# Antibody variants against a Rieske iron-sulfur domain

A glutamate on a short helix is the most distinctive residue of this site, which also offers an exposed phenylalanine, a proline-containing hydrophobic loop and a second loop bearing an arginine. The target is a Rieske (2Fe-2S) iron-sulfur domain protein from Clostridiales Family XVII Incertae Sedis, and the binder is an antibody Fv.

Target sequence: MTTSAPWIRACRVDDIDPAIPYFVEINNQPLALYRVGDDVFATDDTCSHQEASLSEGSYAGYIVTCPRHGGQFDIRTGQAVKMPAVSPITVFPVKVVDGDVYVAVDKSGPLD

Starting design: VH: EVTLKESGPALVKPTQTLTLTCTFSGFSLTKPQMGVGWIRQPPGKALEWLANILWNDDKDYNPSLKNRLTISKDTSKNQVVLTMTNMDPVDTATYYCARKIAAPLDVWGQGTMVTVSS VL: DIQMTQSPSSLSASVGDRVTITCLASEDIDGALAWYQQKPGKAPKLLIYAASYLKSGVPSRFSGSGSGTDYTLTISSLQPEDFATYYCQQYVLLPWTFGGGTKVEIK

Folding the sequences together gives this model.
């Protein structure tokens, strides 16, 4: 069965702590969600340096810190901004509708 | 209501292995971002982090002690077990387990005092 | 490892006083700082996380501030139940480390 629904509801905006990333898994993609003011951002939950979980770390403003190695990423762009992080992480489109957060995971089903 | 309780021996002889059990209720280690940490406090001294175990079975150890520490969980029993080998009188402390949500340790057990003495 | 230095190690104060406790990290911890209160014979109790966010149920007389390496816990009007030892903790990077504590005593 193939469903074409690029926006999937993840949570309420108010569920996202301003300093602790919010973990959600959509279509087997682990994601970390972040809130800065009224804006919401989404990244891959897996740190590109090692397979550490960013949602087990912390963030301040637009900067998330990997809890294992202290590497940092900009949540707006996915760019690595502090060693030992050097490779970017994937960021995902987000929209907020009436306080509900939706994320577009770049995924159609496998070939069918 | 979230609660945690430490159990184990109050007295351990030098060189013996300490086994502590943290039994908790009010949350599950199967939920994402949940974890349990172990912290100790020697009498009159500061807190020292020992180890964490996470919902996905990831484990972290204080590197100053990592050859002596093993942490495990039994999610069906709501238990976490810490084992510390080769105990020494300097390891005399109150041992706490605490719930970890991402990084902060938001709810602590009452602690269990472990004395290491001949 | 990130070293956490608290000052003062102890202080004496009266009910109603404004109390300020400082915590200095040996490197930038990006606001990933928690404050704990511990009374004698009791477990620590989380007061503040992310430098400035009060845990639910913590009285509003407690506040936290700071950035980079320098962090402060303030009690705006000290109450009898606030006489305790206070610890800071960084959680930006493993191993997690705690400050040496600040004991707040009755004057």
């Amino acid at each position: 069965m193939t469903t074409s629904a690029p926006w999937i509801r993840a949570c309420r905006v108010d569920d996202i702590d301003p300093a602790i990333p919010y973990f959600v898994e959509i279509n087997n993609q682990p994601l970390a969600l972040y809130r800065v003011g009224d804006d919401v951002f989404a990244t891959d939950d897996t740190c590109s340096h090692q397979e550490a979980s960013l949602s087990e770390g912390s963030y301040a403003g637009y900067i998330v810190t990997c809890p294992r190695h202290g590497g940092q990423f900009d949540i707006r762009t996915g760019q690595a901004v502090k060693m030992p992080a050097v490779s970017p992480i994937t960021v995902f489109p987000v929209k907020v509708v009436d306080g509900d957060v939706y994320v577009a995971v770049d995924k159609s089903g496998p070939l069918d | 209501e979230v609660t945690l309780k430490e159990s184990g021996p109050a007295l351990v002889k030098p060189t013996q292995t300490l086994t502590l059990t943290c039994t908790f209720s009010g949350f599950s280690l199967t939920k994402p971002q949940m974890g349990v940490g172990w912290i100790r406090q020697p009498p009159g001294k500061a807190l020292e982090w020992l180890a964490n175990i996470l919902w996905n079975d990831d484990k972290d150890y204080n590197p100053s002690l990592k050859n002596r520490l093993t942490i495990s969980k039994d999610t069906s029993k709501n238990q976490v077990v810490l084992t510390m080998t080769n105990m020494d009188p300097v390891d005399t402390a109150t041992y706490y387990c605490a719930r970890k949500i991402a990084a902060p340790l938001d709810v602590w057990g009452q602690g269990t005092m472990v004395t290491v003495s001949s | 490892d990130i070293q956490m230095t608290q000052s003062p190690s102890s202080l004496s104060a009266s009910v109603g006083d404004r109390v300020t406790i400082t915590c200095l990290a040996s490197e930038d911890i990006d606001g990933a700082l928690a404050w704990y209160q511990q009374k004698p014979g009791k477990a620590p109790k989380l007061l503040i996380y992310a430098a400035s966010y009060l845990k639910s149920g913590v009285p509003s007389r407690f506040s936290g501030s700071g950035s980079g390496t320098d962090y402060t816990l303030t009690i705006s009007s000290l109450q009898p139940e606030d006489f305790a030892t206070y610890y800071c903790q960084q959680y930006v990077l493993l191993p997690w480390t705690f400050g040496g504590g600040t004991k707040v005593e009755i004057k």

All structures and binding outcomes here come from a computational prediction, and none has been measured. Antibody residues are labelled heavy or light and numbered sequentially along each chain.

At the start, that glutamate, target Glu56, forms a salt bridge with heavy Lys100. Heavy Pro32, Gln33 and Trp55 gather around target Phe23, and heavy Asp60 pairs with target Arg68. Each step modifies the current lead, the best design up to that point.

## Step 1: heavy A103S

For binding to the target, heavy A103S is predicted to be beneficial. This CDR-H3 alanine only grazes target Glu56, whereas serine hydrogen-bonds to its backbone. The hydroxyl probably helps by reaching a polar partner with little added bulk. The variant becomes the current lead.

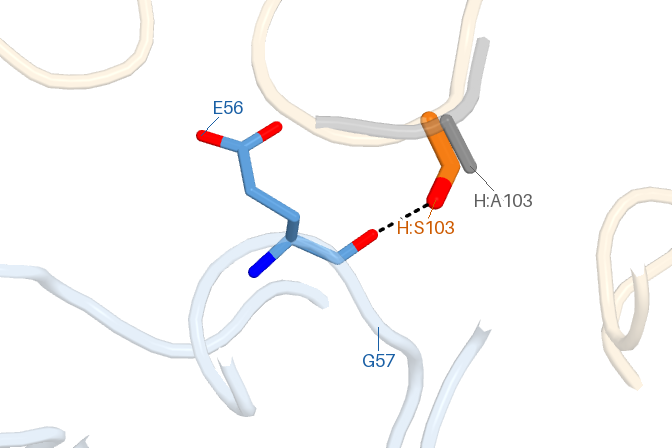
Heavy A103S, with the old side chain in gray, the new one in orange, and target Glu56 and Gly57 in blue. Dashes in these pictures mark polar contacts in a single prediction; the discussion ignores those that don't recur across predictions.

## Step 2: heavy Q33R

According to the prediction, the heavy Q33R variant binds worse than the current lead. From CDR-H1, the glutamine hydrogen-bonds to the backbone of target Pro21, Phe23 and Ser55 while resting against Tyr22 and Phe23. Arginine keeps the packing but loses those bonds, perhaps because its longer side chain can only donate, whereas an amide also accepts. The glutamine stays.

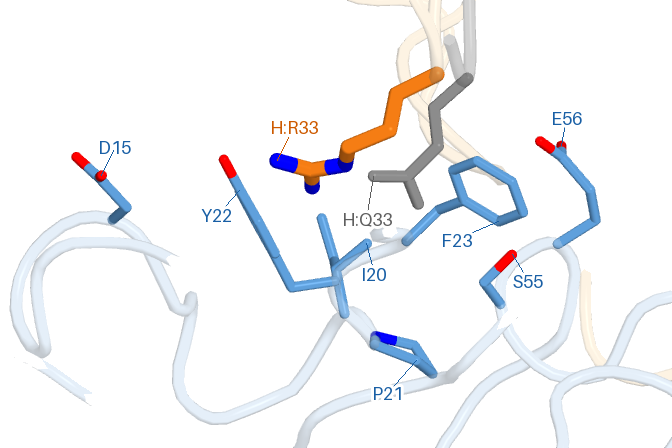
Heavy Q33R among target residues including Pro21, Tyr22, Phe23 and Ser55.

## Step 3: light Y49F and Y53F

With light Y49F and Y53F, the modelled complex seems far more loosely bound, and the pair is dropped. In the current lead, light Tyr49, a framework residue, hydrogen-bonds to target Asp17 and lies against Asp17 and Ile20, while light Tyr53 in CDR-L2 meets target Pro18. Losing the bond to Asp17 is a plausible cause, but both hydroxyls go at once, and the variant cannot be placed reliably on the target.

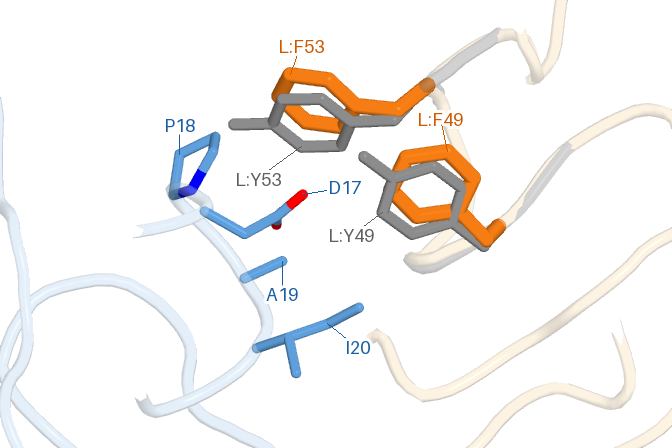
Light Y49F and Y53F laid onto the earlier design's pose, beside target Asp17, Pro18, Ala19 and Ile20.

## Step 4: heavy D58E and I101L

Together, heavy D58E and I101L are predicted to harm binding, so neither is kept. Heavy Asp58 in CDR-H2 forms a salt bridge with target Arg68 in the current lead, and here the glutamate only brushes that arginine. Heavy residue 101 in CDR-H3 hardly reaches target Ile20 in either form. The lost bridge may contribute, but this pair cannot tell us which substitution is responsible.

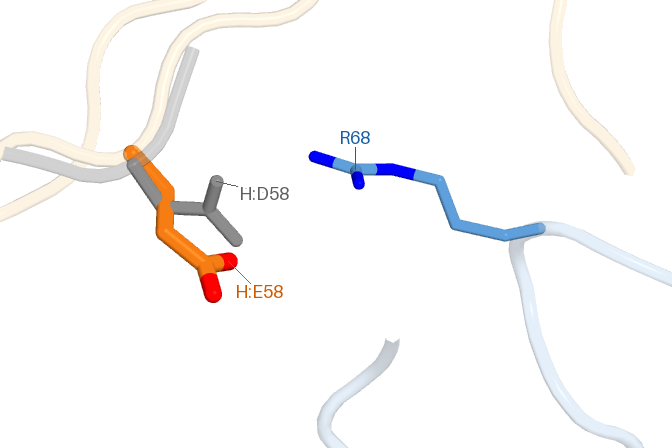
Heavy D58E beside target Arg68.

## Step 5: heavy P104I

The heavy P104I variant is predicted to bind better than the current lead, and replaces it. Both side chains at this CDR-H3 position rest on target Ile20, but now light Tyr49 also reaches target Ala19, and light Tyr91 settles against target Ser58. A branched aliphatic group may fit this hydrophobic spot better, or removing the proline ring may let the loop and neighbouring light chain adjust.

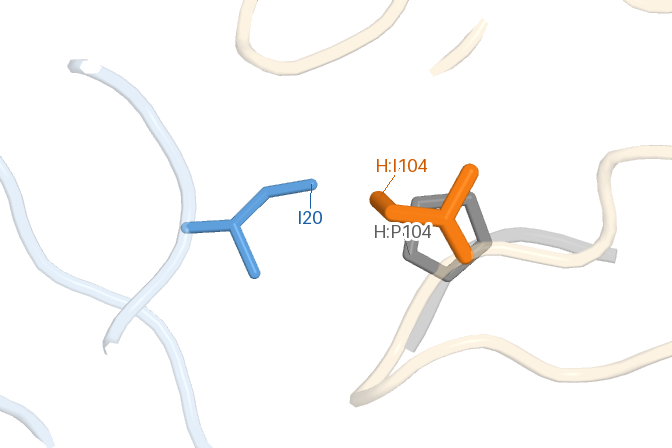
Heavy P104I beside target Ile20.

## Step 6: light V92N

With light V92N, the predicted complex seems more loosely bound. The CDR-L3 valine sits against target Thr65, whereas asparagine only skims Ser58, Thr65, Cys66 and Pro67. Light Tyr49 also loses target Ala19. The polar amide appears to give up a snug contact without gaining a hydrogen bond, and the valine stays.

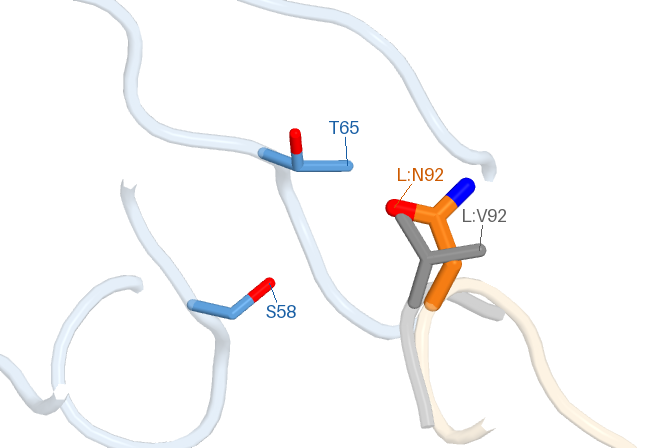
Light V92N with target Ser58 and Thr65.

## Step 7: heavy Q33G and A102N

For predicted binding, heavy Q33G with A102N is very harmful, and both are set aside. Glycine gives up the glutamine's hydrogen bonds and aromatic packing. In CDR-H3, asparagine lies against target Ile20, which alanine only grazes, but heavy Ser103 loses its bond to target Glu56. The missing glutamine is a likely cause, though the two effects cannot be separated.

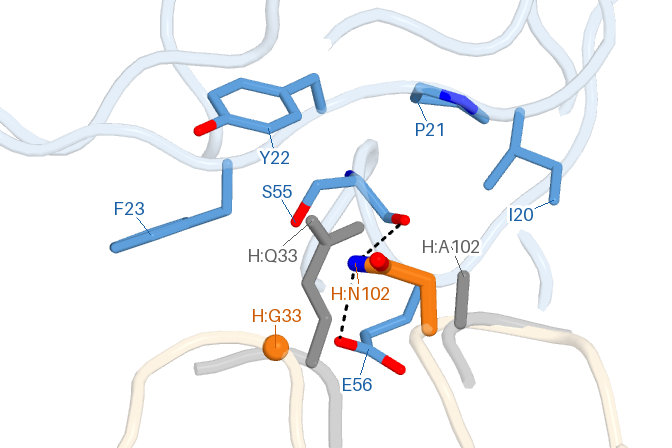
Heavy Q33G and A102N with target Ile20 through Phe23, Ser55 and Glu56.

## Step 8: light Y53T

According to the prediction, the light Y53T variant binds about as well as the current lead, which is retained. Tyrosine covers target Pro18 and Ala19, while threonine makes no consistent contact. The bond from heavy Ser103 to target Glu56 and the contact of light Tyr49 with target Ala19 also disappear. The ring seems dispensable, although the contacts do not explain why these losses cost so little.

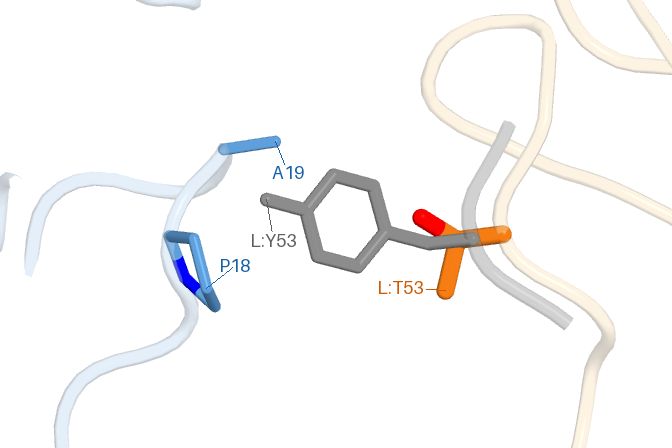
Light Y53T beside target Pro18 and Ala19.

## Step 9: heavy Q33R and D58E

With heavy Q33R and D58E, the modelled complex seems looser, and the pair is not kept. The glutamate preserves the salt bridge to target Arg68, while heavy Arg33 again lies against target Tyr22 and Phe23 without the backbone bonds. Given step 2, Q33R could account for the decline by itself.

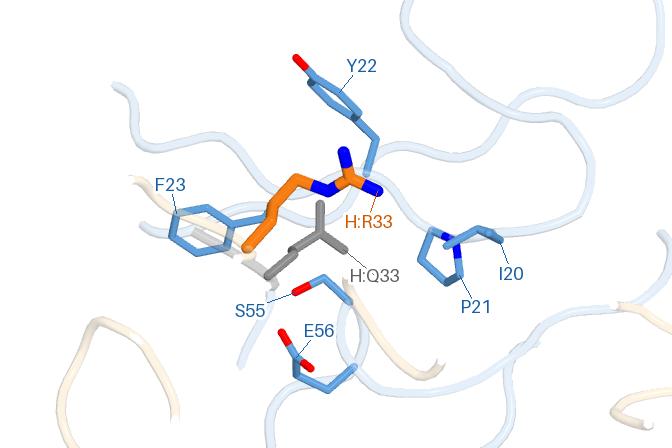
Heavy Q33R with target Ile20 through Phe23, Ser55 and Glu56.

## Step 10: heavy Q33M

Heavy Q33M is predicted to be very harmful to binding and is dropped. Methionine is close to glutamine in size and still meets target Tyr22 and Phe23, but it makes none of the backbone hydrogen bonds. Light Tyr49 also slips off target Ala19. Filling the space is apparently not enough, which points to the amide as the important part.

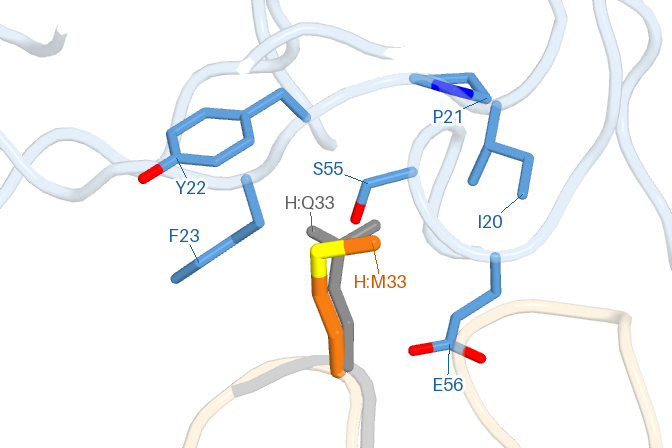
Heavy Q33M among target residues including Pro21, Tyr22, Phe23 and Ser55.

## Step 11: heavy Q33Y

The heavy Q33Y variant is computed to bind far worse than the current lead, which stands. No dependable bound arrangement emerges, so its contacts are unknown. A bulky, rigid ring presumably cannot reproduce the way glutamine links the backbone of target Pro21, Phe23 and Ser55.

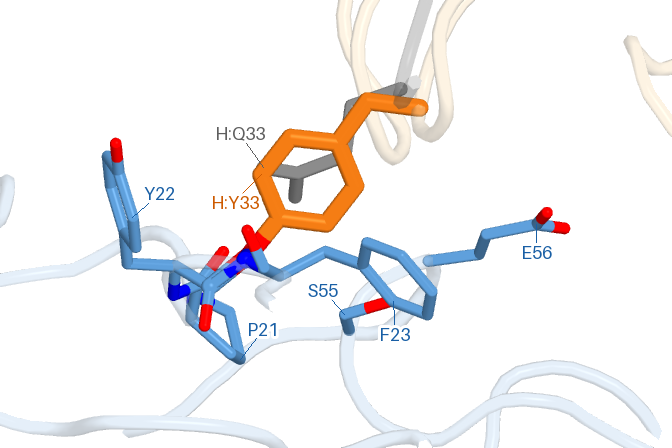
Heavy Q33Y with target Pro21 through Phe23, Ser55 and Glu56.

## Step 12: light D30N and L93F

With light D30N and L93F, the predicted complex seems more tightly bound, and both substitutions pass into the current lead. In CDR-L1, the change to asparagine trades a hydrogen bond with target Gln72 for one with the backbone of target Ile63. In CDR-L3, leucine touches target Arg68 and His69, whereas phenylalanine spreads over Pro67, His69 and Gly70. A flat ring may suit that loop, but either substitution could supply the gain.

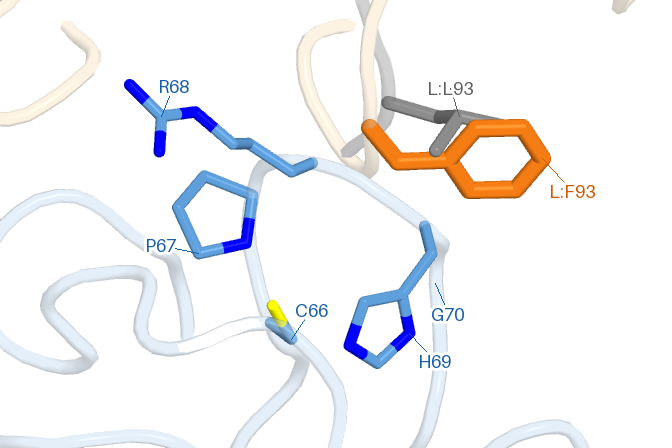
Light L93F beside target Cys66 through Gly70.

## Step 13: heavy Q33G and A102G

For binding, heavy Q33G with A102G is predicted to be harmful, and neither is carried forward. Heavy Gly102 grazes target Ile20, Ser55 and Glu56 just as alanine does, while heavy Gly33 is left with only a faint contact to target Glu56. Losing the glutamine's bonds and packing is the likelier cause, although extra loop flexibility could also matter.

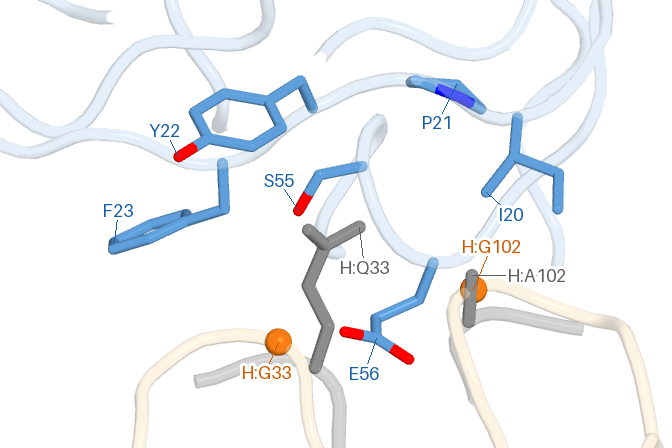
Heavy Q33G and A102G with target Ile20 through Phe23, Ser55 and Glu56.

## Step 14: heavy K59E

According to the prediction, the heavy K59E variant binds much like the current lead, so the lysine stays. Either side chain at this CDR-H2 position only brushes target Arg68, which may be why reversing the charge matters so little. Heavy Trp55 gains a hydrogen bond to target Glu56 without evident benefit.

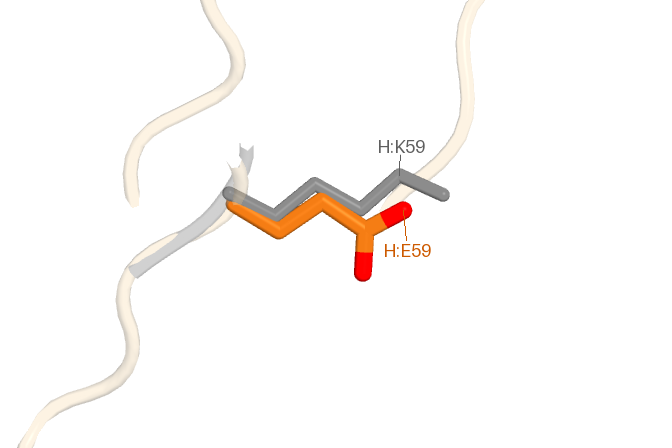
Heavy K59E, with no target residue near enough to be drawn.

## Step 15: light Y53F

With light Y53F, the modelled complex seems about as tightly bound, and the current lead is unchanged. The ring still covers target Pro18 and Ala19, although light Asn30 loses its bond to target Ile63 and light Tyr49 loses target Ala19. Since this hydroxyl appears expendable, suspicion for step 3 falls on light Y49F, which has not been tested alone.

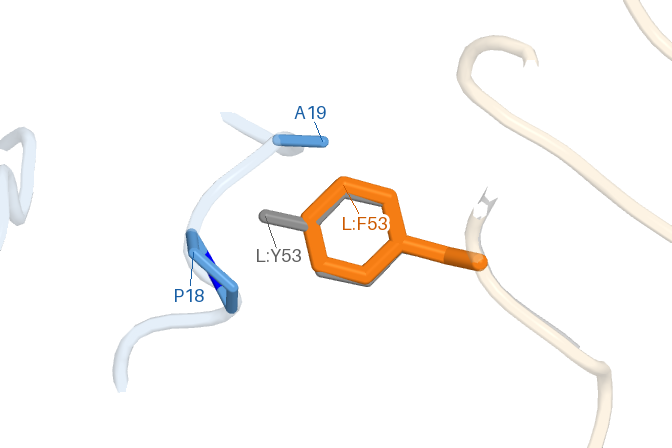
Light Y53F beside target Pro18 and Ala19.

## Step 16: heavy D58E

On its own, heavy D58E is predicted to be inconsequential for binding and is not adopted. Both acids form the salt bridge with target Arg68, so the extra methylene seems tolerable. The decline in step 4 may therefore reflect heavy I101L or the combination, though the surrounding design has changed since then.

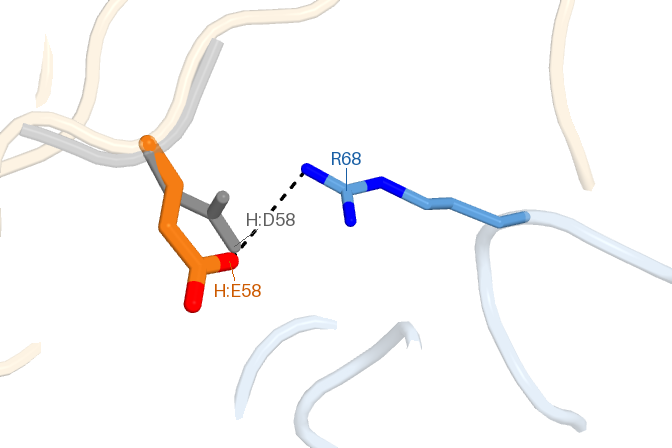
Heavy D58E with target Arg68.

## The best design and what the target wants

The best design comes from step 12 and carries heavy A103S and P104I with light D30N and L93F. It is predicted to bind far better than the start, and its interface is modelled with confidence.

Final design: VH: EVTLKESGPALVKPTQTLTLTCTFSGFSLTKPQMGVGWIRQPPGKALEWLANILWNDDKDYNPSLKNRLTISKDTSKNQVVLTMTNMDPVDTATYYCARKIASILDVWGQGTMVTVSS VL: DIQMTQSPSSLSASVGDRVTITCLASEDINGALAWYQQKPGKAPKLLIYAASYLKSGVPSRFSGSGSGTDYTLTISSLQPEDFATYYCQQYVFLPWTFGGGTKVEIK

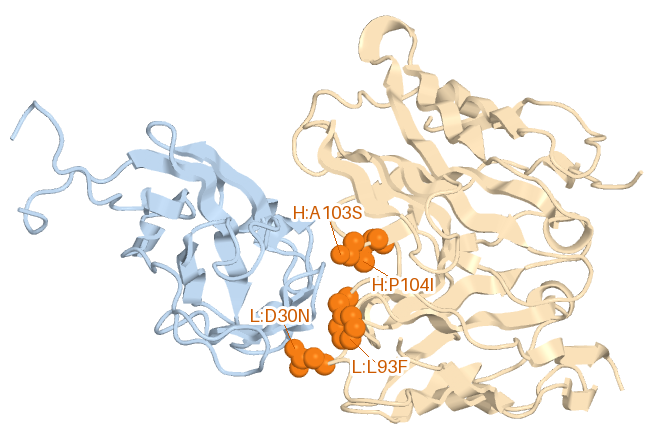
The whole final complex, with the target in pale blue, the binder in pale orange and side chains that differ from the start as orange spheres.

Most clearly, the predictions favor glutamine at heavy 33, where an amide can bond to the backbone of target Pro21, Phe23 and Ser55. In CDR-H3 they favor a small hydroxyl at heavy 103, beside target Glu56, and a branched hydrophobic side chain at heavy 104, against target Ile20. Either acid serves at heavy 58, opposite target Arg68. The salt bridges from heavy Asp60 and Lys100, and the packing of heavy Pro32, Leu54 and Trp55, appear in both the starting and final designs but are untested.

On the light chain, the predictions favor keeping Tyr49 by target Asp17 and the nonpolar Val92 on target Thr65. They also favor, as a pair, an amide at light 30 and an aromatic ring at light 93, the latter lying over target Pro67, His69 and Gly70. Light 53 and heavy 59 tolerate the substitutions tried. The changes they disfavor are putting asparagine at light 92, removing the hydroxyls of light Tyr49 and Tyr53 together, and replacing heavy Gln33, even with a side chain that preserves its packing.